# Editing a nanobody against an archaeal Mrr-like protein

The target is an archaeal protein containing a restriction system Mrr-like N-terminal domain. The site combines helices bearing hydrophobic and basic side chains with neighbouring strands and loops.

Target sequence: MPRDNEVKLIAKLLLERLANMDKWGGAHSELKRVAKSLPLYIRETAKGKKQINQAVKLLLNQRFLLMKPSTGEWHVSLNPSMKKEIMDFIEENDKEDYKI

Starting nanobody sequence: EVQLVESGGGLVQAGESLRLSCAASGSISSYALMGWYRQPPGKQREGVAAITSDGITNYAESVKGRFAISKANAKNTVYLQMNSLRPEDTAVYYCKVLEIGMSYWGQGTQVTVSS

Folding the sequences together gives this model.
Amino acid sequence: MPRDNEVKLIAKLLLERLANMDKWGGAHSELKRVAKSLPLYIRETAKGKKQINQAVKLLLNQRFLLMKPSTGEWHVSLNPSMKKEIMDFIEENDKEDYKI
Amino acid sequence: EVQLVESGGGLVQAGESLRLSCAASGSISSYALMGWYRQPPGKQREGVAAITSDGITNYAESVKGRFAISKANAKNTVYLQMNSLRPEDTAVYYCKVLEIGMSYWGQGTQVTVSS
Repeated sequence: MPRDNEVKLIAKLLLERLANMDKWGGAHSELKRVAKSLPLYIRETAKGKKQINQAVKLLLNQRFLLMKPSTGEWHVSLNPSMKKEIMDFIEENDKEDYKI
Repeated sequence: EVQLVESGGGLVQAGESLRLSCAASGSISSYALMGWYRQPPGKQREGVAAITSDGITNYAESVKGRFAISKANAKNTVYLQMNSLRPEDTAVYYCKVLEIGMSYWGQGTQVTVSS
């Protein structure tokens, strides 16, 4: 479904941002900070915000993200035990498959 | 938007148990993450326990083995079962959901553990 592709693209972007920041296992980042690194057309629209939340739900349920208790807001990191699956997901959802 | 109401706090003695409840105004299965924070007297809020929509749990090290988070989707309620309570568990306990674009903290429920 086209909506599923859009959510998966956002999920891929979130994984890539965390990977580029080297946030694996005990190295974690505030989820809102990671979401703010996304393109404006995604993070500044009501549709995009809903899709970001759907993408986070997908990634947590697949265990690609670890949630970390911390002061203040929720923190996340990439699950090192799922590294292959995460990298496969990123490749399967290459930016070239996404149409705006 | 989502409304969260915490309840179940009180004054108990060390070693006793309490169960906190968090009633949500919307379907809790739609949230990626729900959980509990606490704010001890004179300290910053700290994460205690969290549960994903699929039921995956995570706990602060200080409460592992003593606290258990759960949810009842049919009741739109998240629970925190707190066993073997210690004086250092004294805090205001807050329920929280993960929702990008929203920041919400409820009023909390006071838990006081006397030695």

Residues are numbered sequentially along each chain, not by an antibody scheme. Every structure and binding outcome here comes from computation rather than measurement.

## 1. Met34 to Ala, Leu98 to Ala

In the binder, Met34 (CDR1) grazes target Trp74, while Leu98 (CDR3) rests against target Leu31 and Trp74. Would we regret ordering this pair?

Probably: predicted binding is far worse, and no reliable placement of the nanobody emerges. Lost hydrophobic bulk might disturb the fold or the interface, but neither edit can be singled out. We keep the starting design.

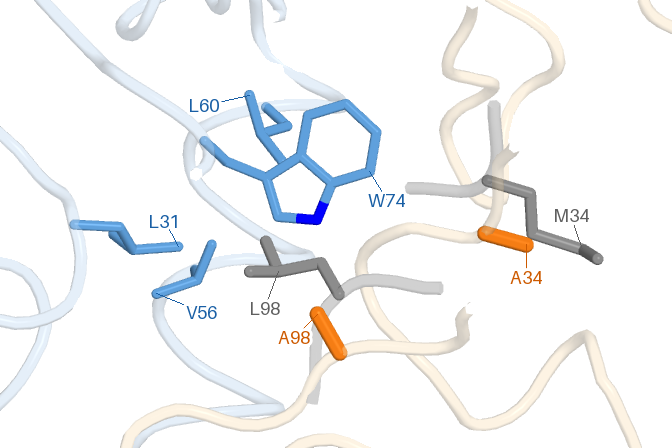
Leu98 to Ala and Met34 to Ala, with old side chains gray, new ones orange, and target Leu31, Val56, Leu60 and Trp74 blue. The close-ups each come from a single predicted structure, whose polar contacts are dashed; the text goes by what most predictions agree on, which may be fewer bonds.

## 2. Asp54 to Gly, Gly101 to Phe

Binder Asp54 (CDR2) touches target Asn61 and hydrogen-bonds to it through the backbone; binder Gly101 (CDR3) has no lasting contact. What affinity change is expected?

A predicted increase, so both edits carry forward. Gly54 retains the backbone bond, and Phe101 settles among target Ala35, Arg43, Lys49 and Ile52. The ring plausibly helps by covering nonpolar surface, including the carbon stems of the basic residues, though this pair cannot establish that.

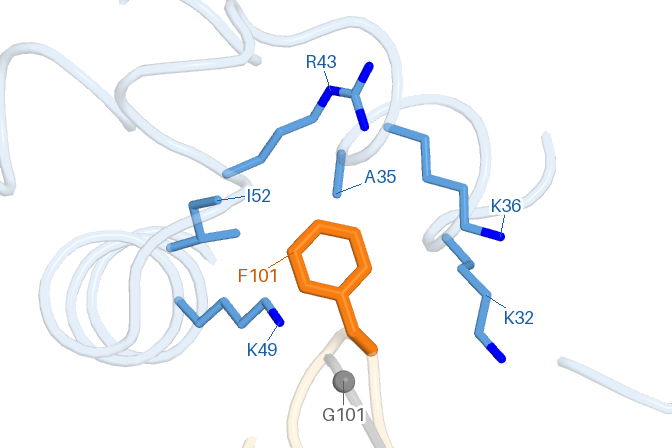
Gly101 to Phe, with target Ala35, Arg43, Lys49 and Ile52.

## 3. Gly54 to Asp, Ile56 to Arg

In CDR2, the Gly54 backbone bonds to target Asn61, and Ile56 lies against target Asn61 and Arg63. Does binding get better or worse?

Most likely neither, by the prediction, and the edits are set aside. Asp54 only brushes Asn61. Arg56 hydrogen-bonds to the backbone of target Leu60 but sits against the like-charged Arg63, so gain and repulsion may cancel.

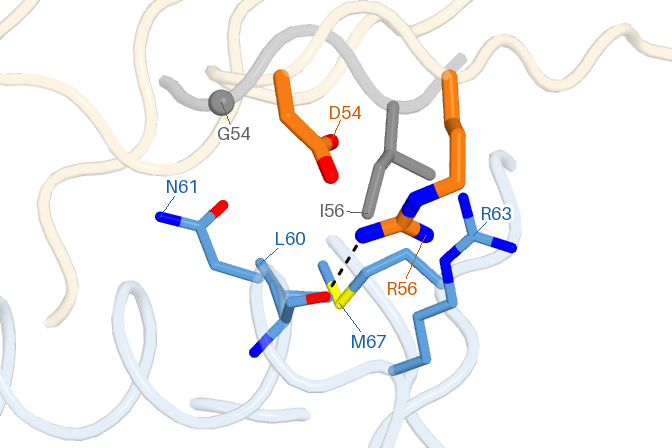
Ile56 to Arg and Gly54 to Asp, with target Leu60, Asn61 and Arg63.

## 4. Ala32 to Pro, Lys96 to Ser

Binder Ala32 (CDR1) touches target Val56, and binder Lys96 (CDR3) hydrogen-bonds to the backbone of target Gly72. What do these edits do to affinity?

They leave predicted affinity about the same and are not kept. Pro32 reaches target Asn53, Val56 and Lys57, while Ser96 trades the bond for contact with target Trp74. Binder Gly47 also loses its backbone bond to target Ser70, so added packing may offset lost bonding.

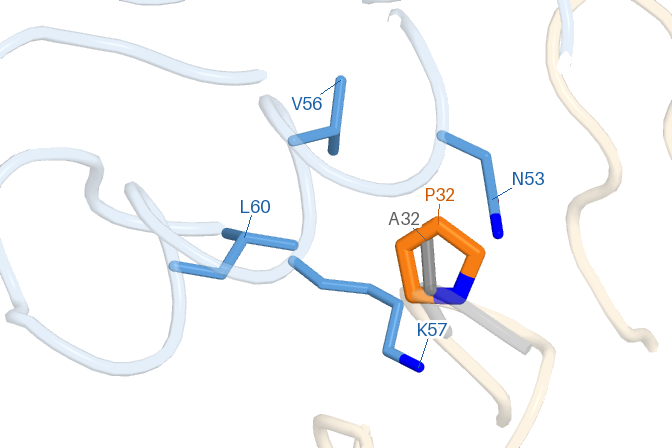
Ala32 to Pro, with target Asn53, Val56 and Lys57.

## 5. Lys96 to Pro, Phe101 to Ser

Binder Lys96 bonds to target Gly72, and binder Phe101 covers target Ala35, Arg43, Lys49 and Ile52. Would this be an order to regret?

Probably, since modelled binding gets worse. Pro96 makes no steady contact, and Ser101 merely skims Lys49. Losing the ring, losing the bond or constraining the backbone with proline could each contribute.

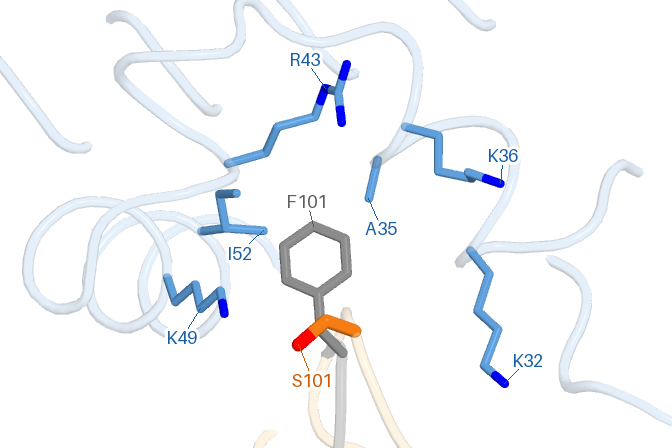
Phe101 to Ser, with target Ala35, Arg43, Lys49 and Ile52.

## 6. Ile56 to Arg, Leu98 to Ala

Binder Ile56 leans on target Asn61 and Arg63, while binder Leu98 now only grazes target Leu31 and Asn53. How should affinity change?

A large decrease is predicted. Arg56 bonds to the Asn61 backbone beside the positive Arg63, Ala98 brushes target Trp74, and binder Ser53 loses its hydrogen bond to Asn61. Because design 3 tolerates Arg56, suspicion falls on Ala98 or the combination, although leucine's faint contacts do not explain so large a drop.

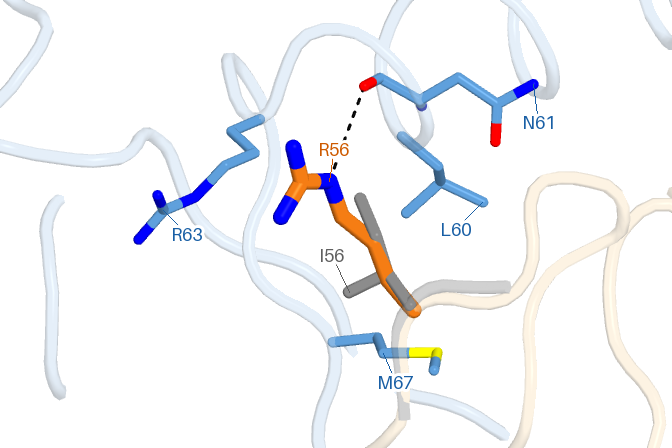
Ile56 to Arg, with target Leu60, Asn61 and Arg63.

## 7. Ser30 to Val, Tyr31 to Ala

In CDR1, the Ser30 backbone bonds to target Asn53, and Tyr31 lightly touches target Lys57. Is binding likely to be better or worse?

Worse, the prediction says. Both contacts survive, so they do not explain the decline. Farther away, binder Gln44 meets target Thr71 and binder Gly47 loses its bond to target Ser70, which may reflect a shift in how the nanobody sits.

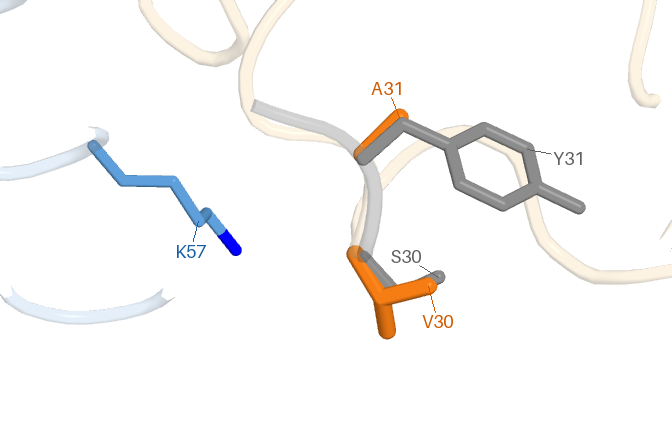
Ser30 to Val and Tyr31 to Ala, with target Lys57.

## 8. Ala32 to Arg, Ser53 to Asp

Binder Ala32 sits against target Val56, and binder Ser53 (CDR2) hydrogen-bonds to target Asn61. What happens to affinity?

Predicted affinity falls sharply, and the complex cannot be modelled with confidence. A long, charged arginine may fit poorly against valine, or aspartate may disrupt the bond to Asn61, but there is no dependable structure to check.

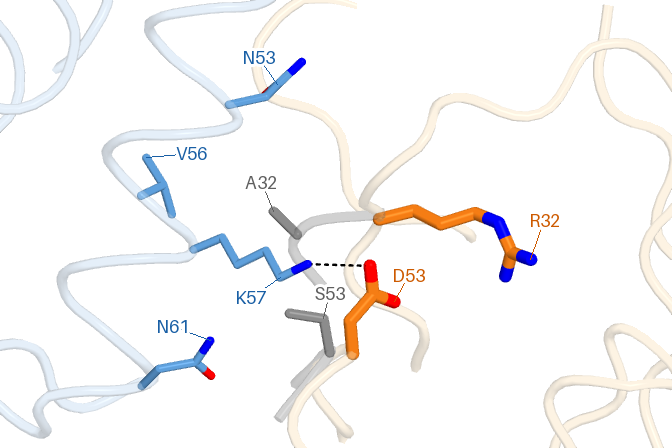
Ser53 to Asp and Ala32 to Arg, with target Val56, Lys57 and Asn61.

## 9. Ala32 to Val

Binder Ala32, whose side chain is just a methyl group, contacts target Val56. Would we regret ordering valine here?

No: predicted binding improves, making this the best design so far. Val32 spans target Asn53, Val56 and Lys57, while binder Leu33 gains contact with target Leu60 and binder Ser53 with Lys57. A compact, branched side chain probably fills the space against this helix more fully.

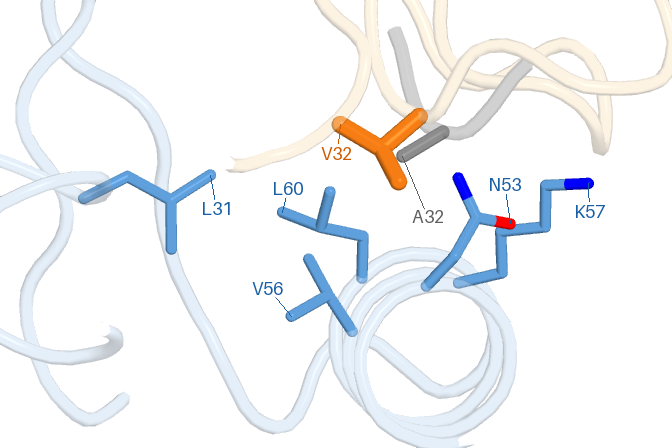
Ala32 to Val, with target Asn53, Val56, Lys57 and Leu60.

## 10. Ser103 to Gly

Binder Ser103 (CDR3) makes glancing contact with target Lys32 and Glu73. What is the expected change in affinity?

A computed decrease. Gly103 has no steady partner, and binder Ser53 slips from target Lys57, although binder Ile100 gains a backbone bond to target Asn53. These contacts explain little; glycine may loosen the loop.

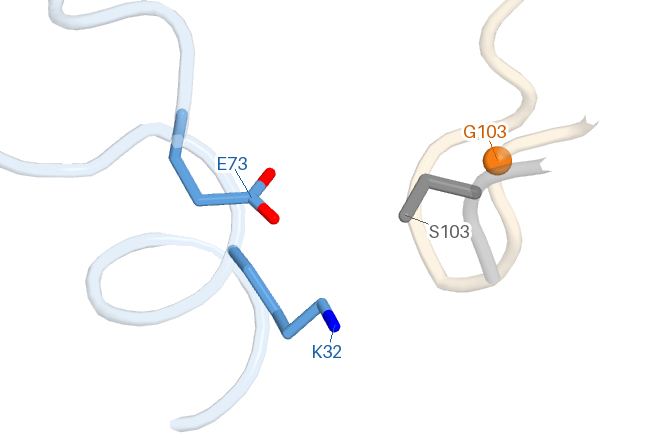
Ser103 to Gly, with target Lys32 and Glu73.

## 11. Ser29 to Asp, Ser30 to Trp

These CDR1 serines bond through their backbones to target Lys57 and Asn53, respectively. Does binding strengthen or weaken?

It is predicted to weaken greatly. Asp29 keeps its backbone bond but forms no salt bridge with the lysine, while Trp30 loses its bond and only skims Asn53 and Lys57. Binder Leu33 also parts from target Leu60, and binder Ser53 from Lys57. The bulky indole may unsettle its neighbours, though the aspartate could share responsibility.

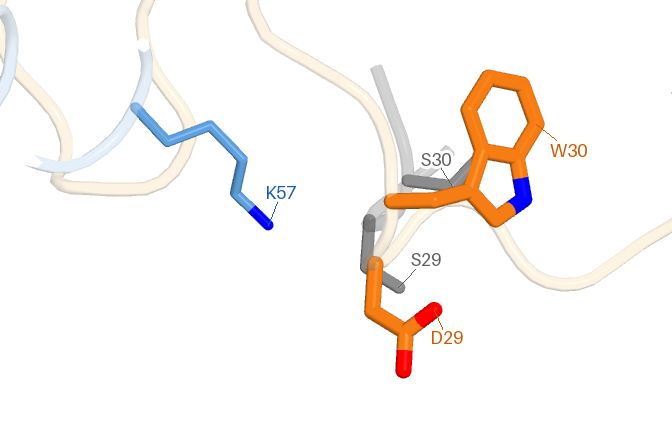
Ser30 to Trp and Ser29 to Asp, with target Lys57.

## 12. Leu98 to Gly, Ile100 to Val

In CDR3, Leu98 scarcely reaches target Leu31, and Ile100 rests on target Ile52, Asn53 and Val56. What does this pair do to affinity?

It raises predicted affinity, and both edits carry forward. Gly98 has no steady contact, while Val100 keeps isoleucine's partners and adds target Leu31 and a backbone bond to Asn53. Binder Arg45 gains a bond to the backbone of target Thr71, and binder Ser30 switches its bond to target Lys57. Smaller side chains may let the nanobody sit closer.

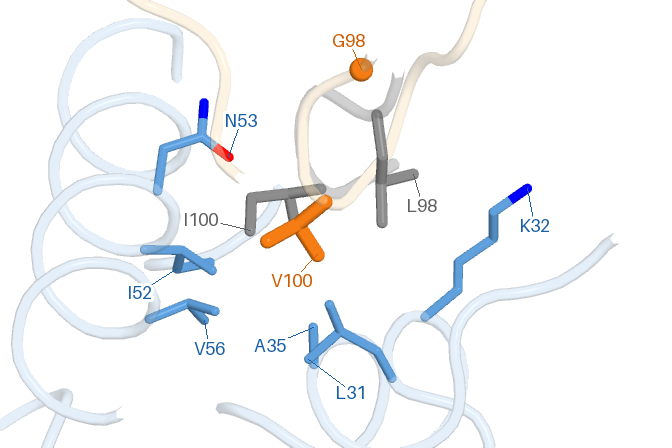
Ile100 to Val and Leu98 to Gly, with target Leu31, Ile52, Asn53 and Val56.

## 13. Gly54 to Leu, Phe101 to Tyr

The backbone of binder Gly54 bonds to target Asn61, and binder Phe101 now lies among target Lys32, Ala35, Lys49 and Ile52. Would we be sorry to order these edits?

Probably: predicted binding is far worse. Tyr101 retains the ring's contacts and adds a bond to the Ala35 backbone. Leu54 touches Asn61 but loses the backbone bond, and binder Tyr37 and Arg45 let go of target Thr71. Leucine may distort the CDR2 turn, but a cost for burying tyrosine's hydroxyl is also possible.

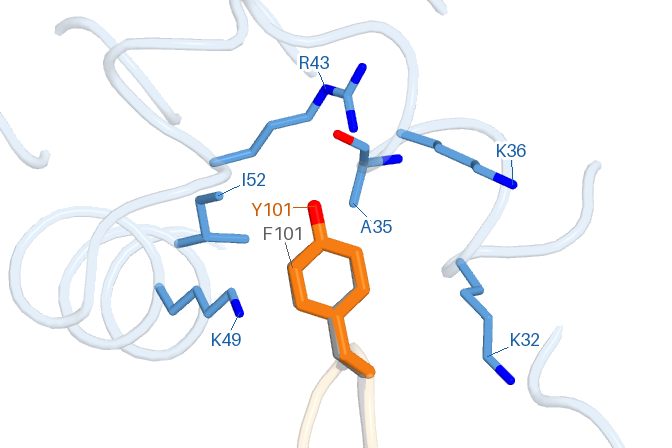
Phe101 to Tyr, with target Lys32, Ala35, Lys49 and Ile52.

## 14. Phe101 to Gly

Binder Phe101 touches target Lys32, Ala35, Lys49 and Ile52. What affinity change should we expect from this edit alone?

A decrease is predicted. Gly101 only grazes Lys32, and binder Val100 loses its packing against target Asn53. This single edit isolates the ring's contribution, supporting the idea that it helps by covering nonpolar surface.

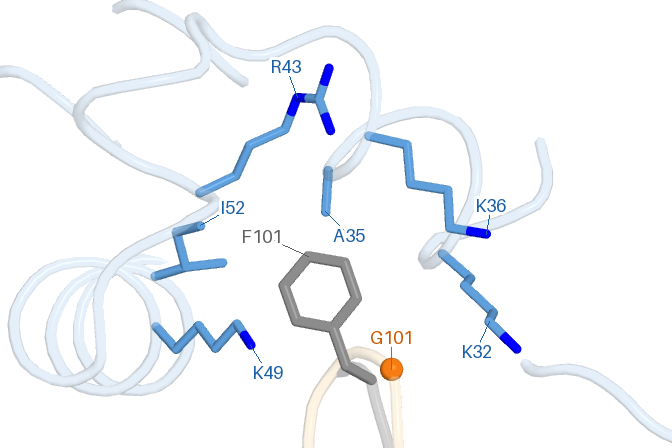
Phe101 to Gly, with target Lys32, Ala35, Lys49 and Ile52.

## 15. Val100 to Ile

Binder Val100 sits among target Leu31, Ile52, Asn53 and Val56, with a backbone bond to Asn53. Is binding better or worse with isoleucine?

Worse, according to the prediction. Ile100 keeps the bond but loses Ile52, and binder Arg45 no longer bonds to target Thr71. The extra carbon seems to spoil a close fit, suggesting that valine contributes to the gain in design 12.

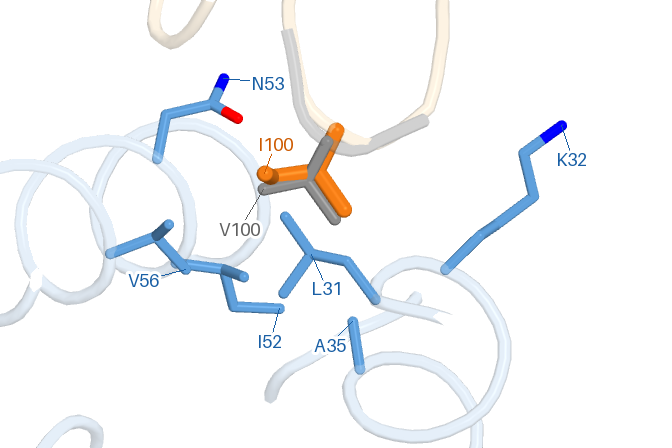
Val100 to Ile, with target Leu31, Ile52, Asn53 and Val56.

## 16. Gly54 to Gln, Lys96 to Ile

Binder Gly54 bonds to target Asn61, while binder Lys96 bonds to the backbone of target Gly72 and lies against target Trp74. How do these edits affect affinity?

They reduce modelled affinity. Gln54 touches Asn61 and Ile96 touches Trp74, but neither keeps its hydrogen bond, and binder Ser29 and Ser30 lose theirs to target Lys57. Packing apparently cannot replace these polar links.

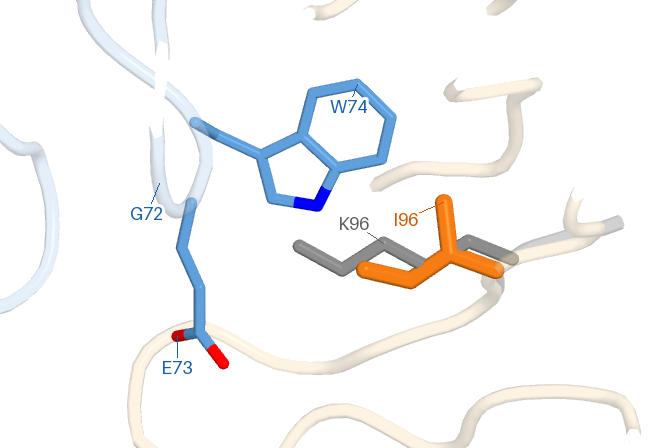
Lys96 to Ile, with target Gly72, Glu73 and Trp74.

## 17. Thr52 to His

Binder Thr52 (CDR2) rests on target Leu60 and hydrogen-bonds to target Asn61. Would we regret ordering histidine?

Probably, as predicted binding gets worse. His52 touches Leu60 and target Met67 but gives up the bond. Binder Leu33 also loses Leu60, and binder Ile56 loses Asn61. Threonine likely suits this spot by offering both a methyl and a hydroxyl in little space.

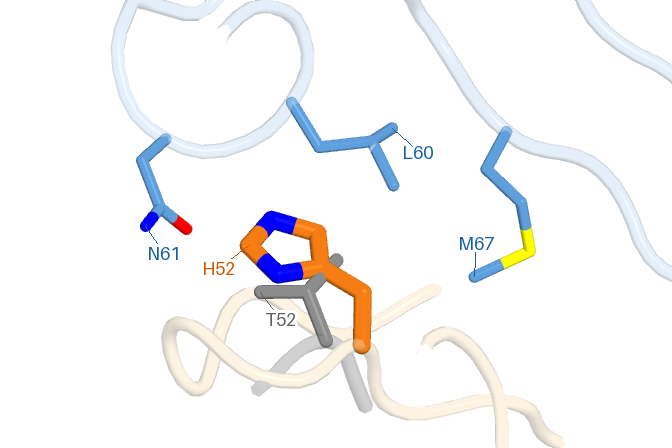
Thr52 to His, with target Leu60, Asn61 and Met67.

## What this target wants from a binder

Design 12 is the overall best, with a confidently modelled interface and far better predicted binding than the start. It carries Ala32 to Val, Asp54 to Gly, Leu98 to Gly, Ile100 to Val and Gly101 to Phe.

Final nanobody sequence: EVQLVESGGGLVQAGESLRLSCAASGSISSYVLMGWYRQPPGKQREGVAAITSGGITNYAESVKGRFAISKANAKNTVYLQMNSLRPEDTAVYYCKVGEVFMSYWGQGTQVTVSS

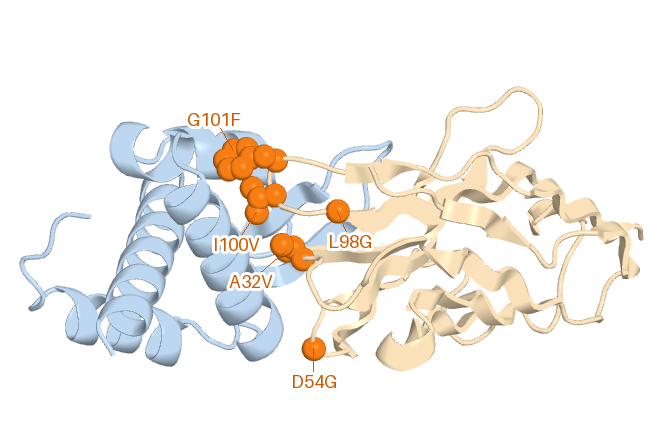
The whole final complex, with the target pale blue, the binder pale orange and side chains that differ from the start as orange spheres.

Against the target's helices, the predictions favor carefully sized hydrophobic side chains. Single edits support binder Val32 over alanine beside target Val56, binder Val100 over isoleucine beside target Leu31 and Ile52, and binder Phe101 over glycine beside target Ala35 and Lys49.

They also favor keeping the surrounding hydrogen bonds: binder Ser29 and Ser30 with target Lys57; binder Thr52, Ser53 and Gly54 with target Asn61; and binder Arg45, Gly47 and Lys96 with the target loop from Ser70 to Gly72. Binder Leu33 and Tyr37 cover target Trp74 but are never edited. Gly54 and Gly98 arrive in paired edits, so their own value is uncertain, especially as both designs with Ala98 fare far worse.

The predictions discourage histidine at binder position 52 and glycine at 103. With less certainty, paired edits warn against bulky side chains at 30 and 54, and against new charges at 29, 32 and 53.